An arginine on the C-terminal tail of the target, an ArpU family transcriptional regulator from Paenibacillus, marked one edge of a largely helical site. The binder was an antibody Fv. All structures and binding effects here were computed, and none was measured.

Target: MDAKEMKTAIEKVFKSYRFHSFLNRIDVAEIPEEARLCKAIDEVVSNLDPDEQLLIRERYMKRERITDTQVYSFAFEPSISAVTYMKIRSRAFEKLLYAFSNMGLLAGEGRA

Starting Fv: VH: EVTLKESGPALVKPTQTLTLTCTFSGFSAFFDLFEFGWIRQPPGKALEWLANIGFGDKKFYNPSLKNRLTISKDTSKNQVVLTMTNMDPVDTATYYCARVFMLAFGVWGQGTMVTVSS VL: DIQMTQSPSSLSASVGDRVTITCLASEDINKNLAWYQQKPGKAPKLLIYAASTLQSGVPSRFSGSGSGTDYTLTISSLQPEDFATYYCQQGYSSVWTFGGGTKVEIK

Predicted starting complex, target first:
Amino acid sequence: MDAKEMKTAIEKVFKSYRFHSFLNRIDVAEIPEEARLCKAIDEVVSNLDPDEQLLIRERYMKRERITDTQVYSFAFEPSISAVTYMKIRSRAFEKLLYAFSNMGLLAGEGRA
Amino acid sequence: EVTLKESGPALVKPTQTLTLTCTFSGFSAFFDLFEFGWIRQPPGKALEWLANIGFGDKKFYNPSLKNRLTISKDTSKNQVVLTMTNMDPVDTATYYCARVFMLAFGVWGQGTMVTVSS
Amino acid sequence: DIQMTQSPSSLSASVGDRVTITCLASEDINKNLAWYQQKPGKAPKLLIYAASTLQSGVPSRFSGSGSGTDYTLTISSLQPEDFATYYCQQGYSSVWTFGGGTKVEIK
């Protein structure tokens, strides 16, 4: 999976994660297996390095998400460069791709 | 609660093509991202893995059956479809669809019996 | 293909017995091993994934262990509802394989 495909795949997982969060906020009954999957996503993210967690939560998970530029300019204290941001994101995405593949999401790179 | 249900013909003649559909019930934000598989079980025999399909149309086939199998996913209908060509009496089995979880099959359909006979 | 050799193929046991079923992989599968229970006329049910993690709703009398090529399912105190056929499955490679099954019968 190339870098563009990896980014798209990870973004789609978090789109589904946020949709589940929306349904929960409006009191739509949870599907037990989807709730378990979202809880596993939370656990995976909580085990990322601190800079990776900050990036992923601010850009992809929160209801009030901010842009890439806003993350590296304002969410990081002190702010970081765009190059450093992309390195952190790439490391986070590699870990996430592996974990999500093992969870039965995103066929491929997590398999031997 | 989310369930899987297999549908297709109960009886198929030798050489015909079998088409099985697995319907994922309810609405799921994750359907497109899920990996699904097909497994069969001849009467009184062990389980045999057939194929999986995951995100981005990534497909995995049992190599002994690869030339006969096609798996596809229709996200708009929440369906997974298995096609198996050149059916033979030895292919008589119960066919299951299942959803992958942690590199295992976490949710199974009830199965559908397919008999291949003249 | 990774072959999964399951033993014994059948066993007889009494309620309350400790039951052990083994699964040998033809190569290292790095704990990518699942256990299933199947009753006659029913679909299999996932018991254990990742070699040792219990699926939600599975009684604590079920446990899994092992690493590398050698894996074990244990039922600490067999109950009447546990008489069934048990299968292992590896999910390590791109080609998934099941063991041959172990039928657990009432003595």

Numbering runs sequentially along each chain. Binder residues carry VH or VL, and all others are the target's. At the start, the tail's Arg111 paired with VH Glu35 and lay against VH Phe60, while VH Phe30 sat among helical residues including Leu37 and Ile41. Each variant was built on and compared with the baseline, the best design so far.

## Variant 1

VH Ser28Ala/Phe60Glu — predicted call: far worse. No reliable pose emerged. Alanine lacked the hydroxyl that had bonded CDR-H1 to Glu34, and glutamate removed the CDR-H2 ring beside Arg111, so either loss could have mattered.

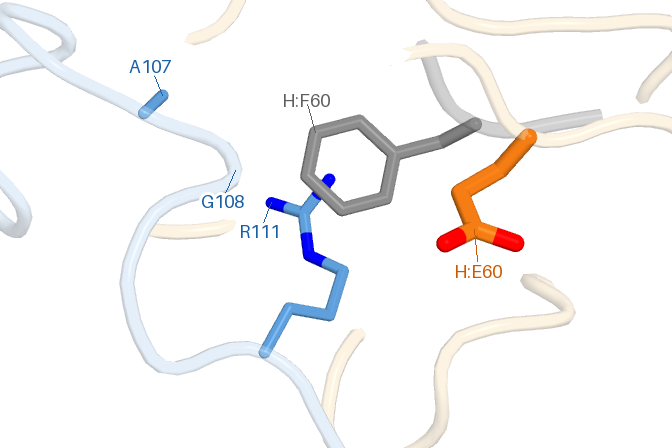
VH Phe60Glu near Ala107, Gly108 and Arg111, with the old side chain gray, the new one orange and target residues blue. These views use one predicted model apiece and draw its polar contacts as dashes; some don't hold up in repeat predictions, and the text doesn't count them.

## Variant 2

The VH Phe34Ser/Phe55Tyr variant was predicted to bind far more strongly than the baseline. In CDR-H2, tyrosine kept the packing against Ala9, Lys12 and Leu106 and added a hydrogen bond to Lys12, which lost its salt bridge to VH Asp32. In CDR-H1, serine only grazed Gly104 and Leu105, where phenylalanine had pressed against Leu37 and Leu105. The new bond or relief of crowding may have helped. Both replacements were carried forward.

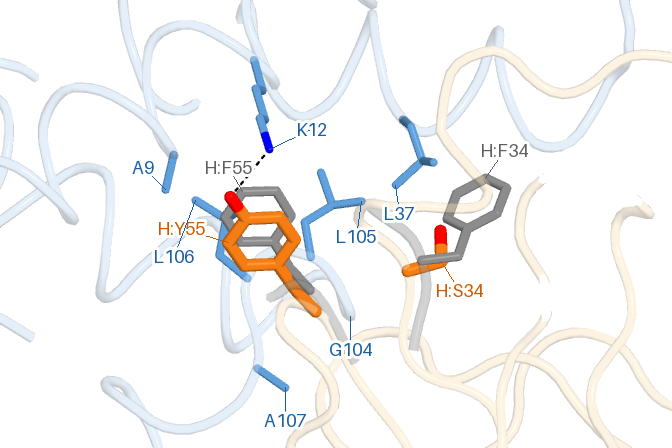
VH Phe34Ser/Phe55Tyr with Ala9, Lys12, Leu37, Leu105 and Leu106.

## Variant 3

When VH Leu33Glu/Phe101Leu was applied, modelled binding weakened. Glutamate gained a hydrogen bond to Ser16 and wider packing, but placed a charge among Val13, Leu105 and Leu106, where shedding water was probably costly. In CDR-H3, leucine only brushed Met103, on which the ring had rested.

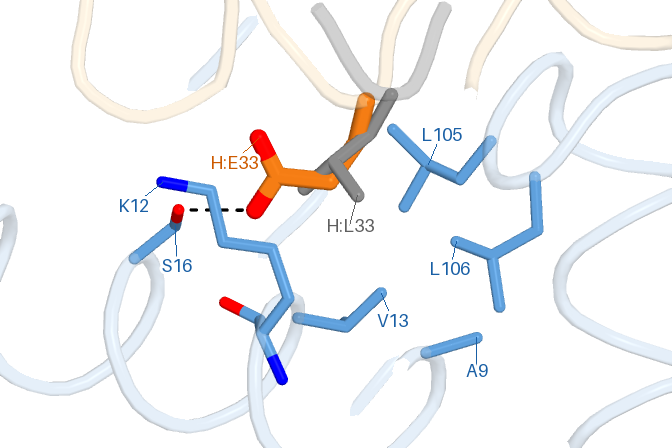
VH Leu33Glu among Lys12, Val13, Ser16, Leu105 and Leu106.

## Variant 4

With VH Phe60Val/Gly106Asp and VL Val95Pro, the binder's predicted hold loosened. VH Val60 made a backbone hydrogen bond with Gly108 but gave up the ring's packing against Gly108 and Arg111. The other two positions had no lasting target contact before or after, though they may have affected loop shape.

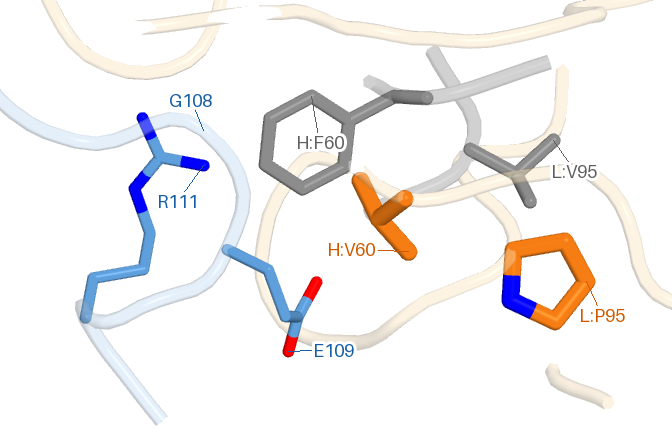
VH Phe60Val and VL Val95Pro with Gly108, Glu109 and Arg111.

## Variant 5

VH Phe30Lys/Met102Ser — predicted call: far worse. The complex could not be placed with confidence. VH Phe30 had filled a pocket lined by Leu37, Cys38, Ile41 and Leu105, presumably a poor home for a charge. Serine was also probably too short to reproduce the methionine's packing against Asn102 and Met103.

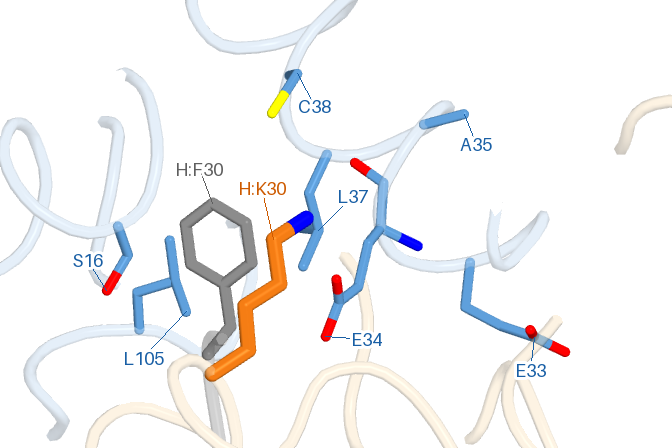
VH Phe30Lys, laid onto the earlier pose, with Ser16, Glu34, Leu37, Cys38 and Leu105.

## Variant 6

The variant with VH Asn52Tyr and VL Ser56Asp was expected to bind far more weakly than the baseline. The original residues had only skimmed Arg111 and Arg36, respectively, and the new pose was uncertain. The contacts did not explain so large a drop.

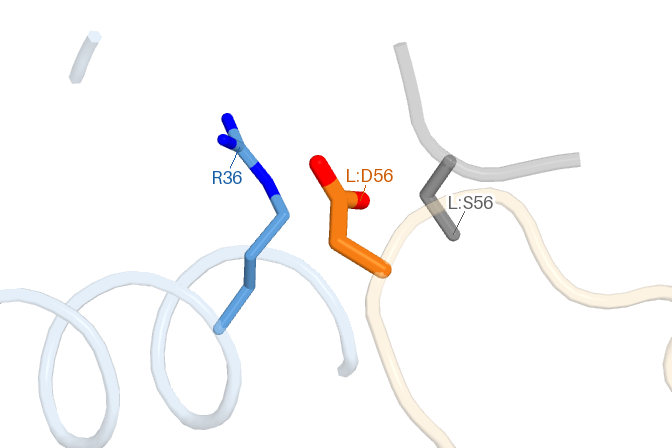
VL Ser56Asp beside Arg36.

## Variant 7

When VH Glu35Tyr/Met102Thr was applied, computed binding weakened sharply. Both positions kept their backbone hydrogen bonds, which suggested that side chains made the difference. Tyrosine forfeited the salt bridge to Arg111, and that arginine also lost its packing with VH Phe60 and VL Trp96. Threonine no longer lay against Met103.

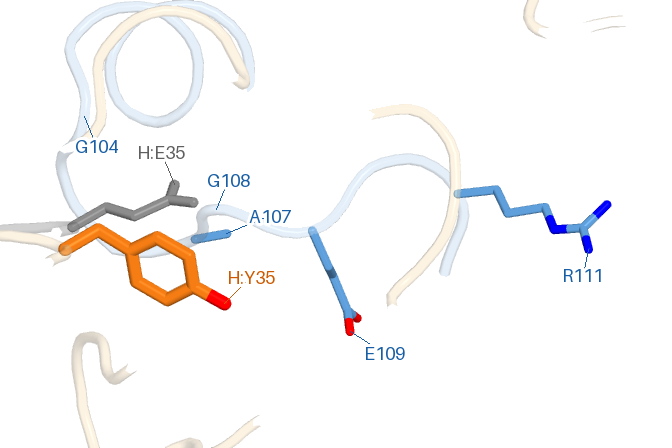
VH Glu35Tyr with Gly104, Ala107, Gly108 and Arg111.

## Variant 8

With VH Ser28Asn and VL Tyr92Phe, the modelled grip loosened. Serine's side-chain hydrogen bond to Glu34 gave way to a backbone one, and a faint CDR-L3 contact with Ala112 disappeared. Both replacements removed a hydroxyl, and either loss may have contributed.

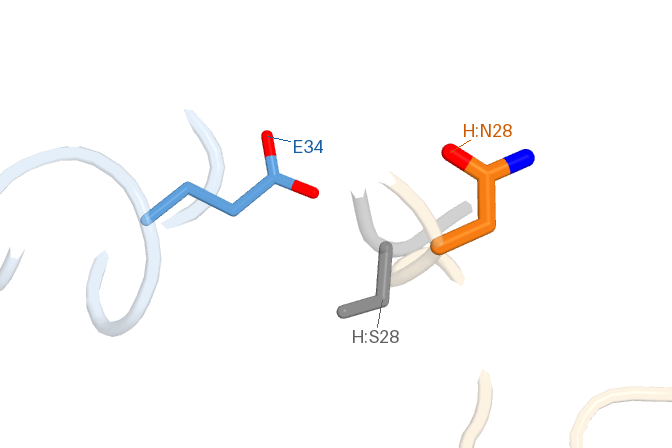
VH Ser28Asn beside Glu34.

## Variant 9

VH Tyr55Phe/Leu103Ile with VL Tyr92Leu — predicted call: worse. Returning to phenylalanine cost the hydrogen bond to Lys12 and the packing against Ala9. The other positions made only glancing contacts before and after. This fitted a useful role for the VH Tyr55 hydroxyl without isolating it.

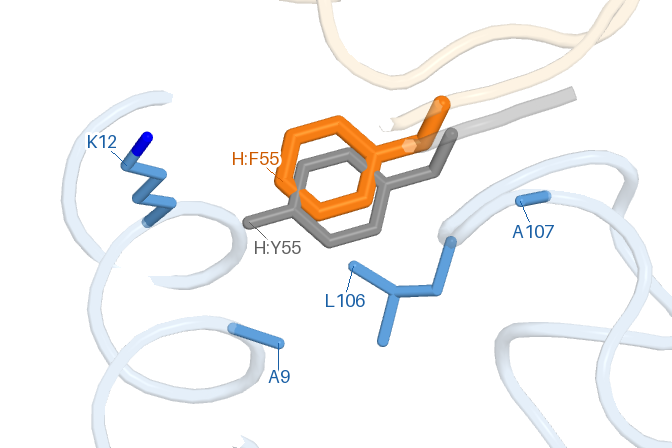
VH Tyr55Phe with Ala9, Lys12 and Leu106.

## Variant 10

The VH Ala29Lys/Phe30Val/Glu35Ile variant was predicted to bind far more weakly than the baseline. It yielded no trustworthy structure. Lysine may have crowded the spot where alanine met Ser16, valine probably underfilled the helical pocket, and isoleucine had no charge to offer Arg111.

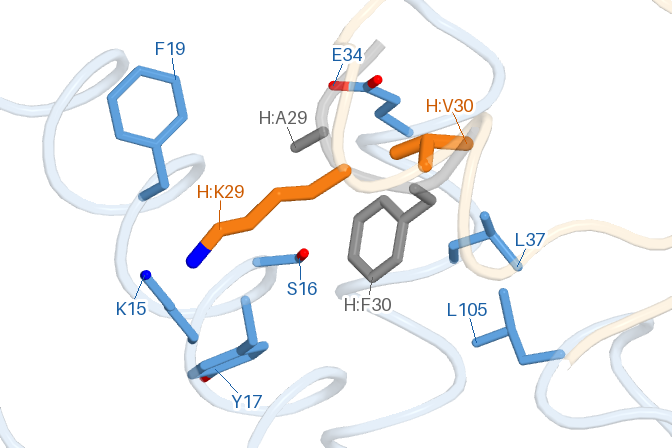
VH Ala29Lys/Phe30Val, laid onto the earlier pose, with Ser16, Phe19, Glu34 and Leu37.

## Variant 11

When VH Lys58Ile/Phe60Val/Val100Ile was applied, predicted binding fell steeply. In the baseline, lysine and phenylalanine had both leaned on Gly108, the ring also met Arg111, and valine grazed Met103 and Gly104. Two β-branched residues in CDR-H2 may have supported the tail poorly, but there was no dependable pose to check.

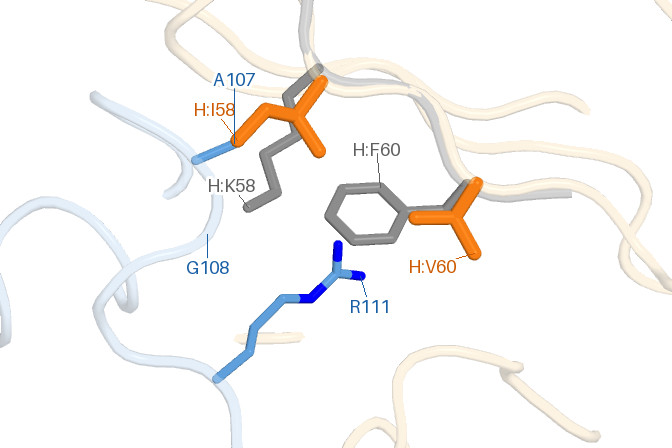
VH Lys58Ile/Phe60Val, laid onto the earlier pose, with Ala107, Gly108 and Arg111.

## Variant 12

With VH Phe27Ile/Leu103Arg and VL Asn32Lys, the computed hold tightened. Where leucine had made only passing contact, VH Arg103 hydrogen-bonded to Asn102 and the Gly110 backbone, and lay against Arg111 despite their like charges. Its reach and polar tip plausibly suited this stretch. Isoleucine kept the contact with Phe19, and lysine newly brushed Tyr98 and Asn102. All three entered the baseline, their contributions unresolved.

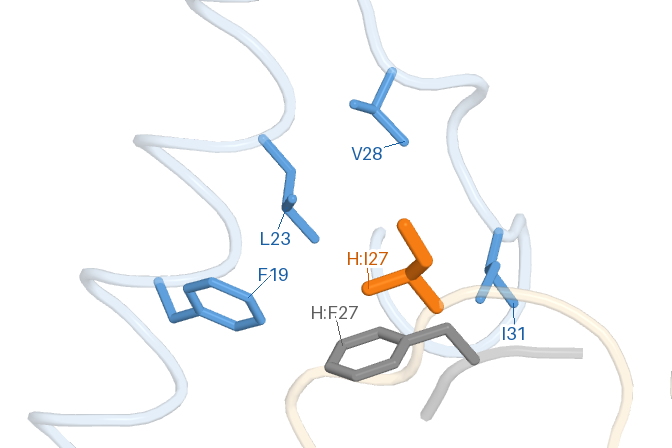
VH Phe27Ile with Phe19, Leu23, Val28 and Ile31.

## Variant 13

VL Gln55Asp/Ser93Asn — predicted call: no real difference. Aspartate turned a marginal CDR-L2 contact with Arg36 into a salt bridge, while asparagine, like serine, only skirted Arg111 and Ala112. The bridge may have repaid little more than the cost of displacing water. Neither replacement was kept.

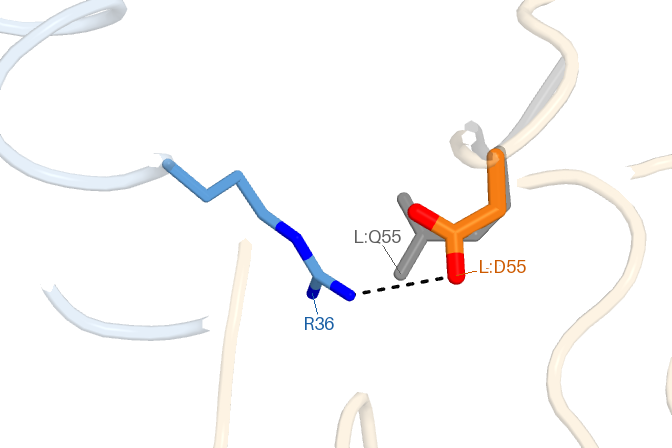
VL Gln55Asp beside Arg36.

## Variant 14

The VH Ile27Phe/Met102Gln variant was expected to bind more weakly than the baseline. The restored phenylalanine left Phe19 and only brushed Leu23, Ile31 and Glu34. Glutamine kept the backbone bond to Asn102 but lost both bonding and packing with Met103, a neighbour likely to prefer a nonpolar partner.

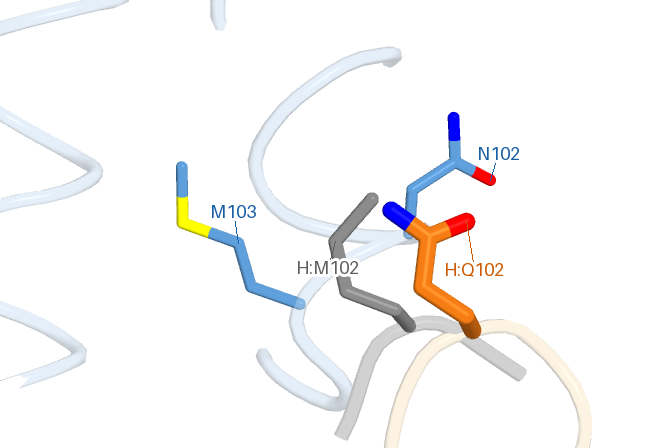
VH Met102Gln with the target's Asn102 and Met103.

## Variant 15

When VH Ile27Phe/Phe60Val was applied, modelled binding weakened greatly. This time VH Phe27 lay against Phe19 and Leu23, while valine traded Gly108 and Arg111 for Glu109. Elsewhere, VH Arg99 lost its salt bridge to Glu34, and VH Phe101 shifted from Leu37 to Met103. The cost may therefore have spread into CDR-H3.

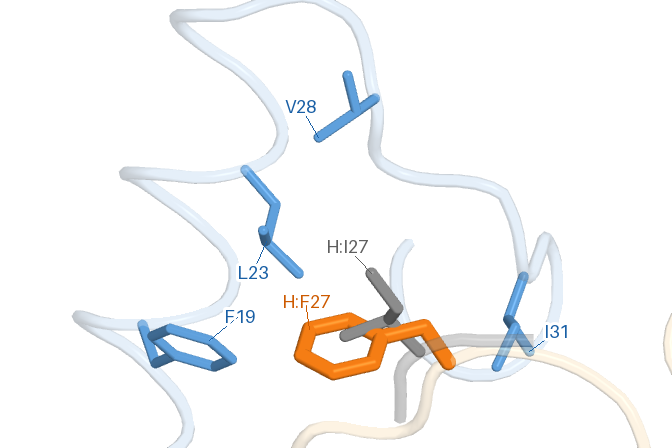
VH Ile27Phe with Phe19, Leu23, Val28 and Ile31.

## Variant 16

With VH Ser28Tyr and VL Gln55Glu, the predicted hold tightened. Tyrosine exchanged serine's hydrogen bond for packing across Ile31 and Glu34, and glutamate formed a salt bridge with Arg36. A similar bridge had accompanied no gain in variant 13, so the ring's broad surface, glutamate's longer reach or both may have helped. Both replacements were kept.

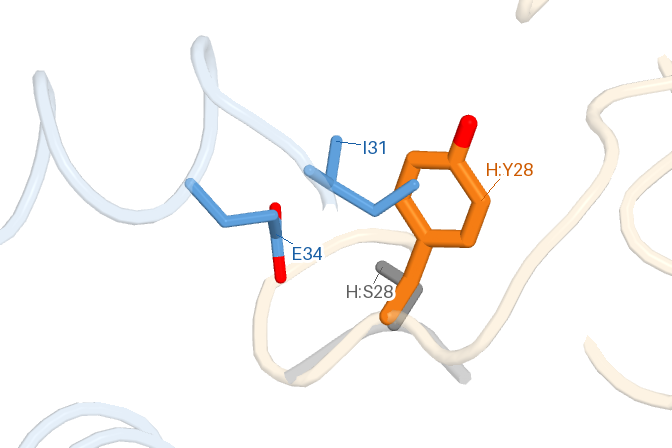
VH Ser28Tyr with Ile31 and Glu34.

## What the predictions favored

Variant 16 was the best overall, with predicted binding far stronger than the start's. It carried VH Phe27Ile/Ser28Tyr/Phe34Ser/Phe55Tyr/Leu103Arg and VL Asn32Lys/Gln55Glu, and its interface was modelled with confidence.

Final Fv: VH: EVTLKESGPALVKPTQTLTLTCTFSGIYAFFDLSEFGWIRQPPGKALEWLANIGYGDKKFYNPSLKNRLTISKDTSKNQVVLTMTNMDPVDTATYYCARVFMRAFGVWGQGTMVTVSS VL: DIQMTQSPSSLSASVGDRVTITCLASEDINKKLAWYQQKPGKAPKLLIYAASTLESGVPSRFSGSGSGTDYTLTISSLQPEDFATYYCQQGYSSVWTFGGGTKVEIK

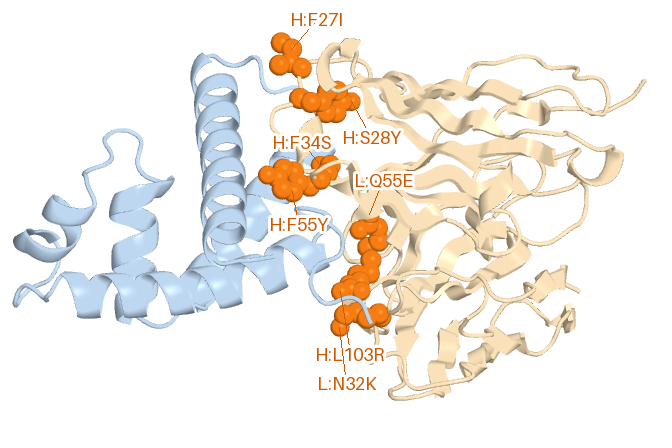
The final complex, with the target pale blue, the binder pale orange and side chains that differ from the start as orange spheres.

No replacement was tested alone, so each preference remained an inference. On the helices, the predictions favored a large nonpolar ring at VH 30, a small residue at VH 29 and an uncharged, hydrophobic one at VH 33. These were flanked by VH Ile27 and VH Tyr28, with VH Tyr55 bonding to Lys12.

Toward the tail, they favored surrounding Arg111 with an acid at VH 35 and aromatic rings at VH 60 and VL 96. Methionine at VH 102 covered the target's Met103, and arginine at VH 103 supplied hydrogen bonds.

They disfavored charge at VH 30 or 33, loss of the ring at VH 60 or the acid at VH 35, and polar side chains at VH 102. An added hydrogen bond or salt bridge did not guarantee stronger predicted binding.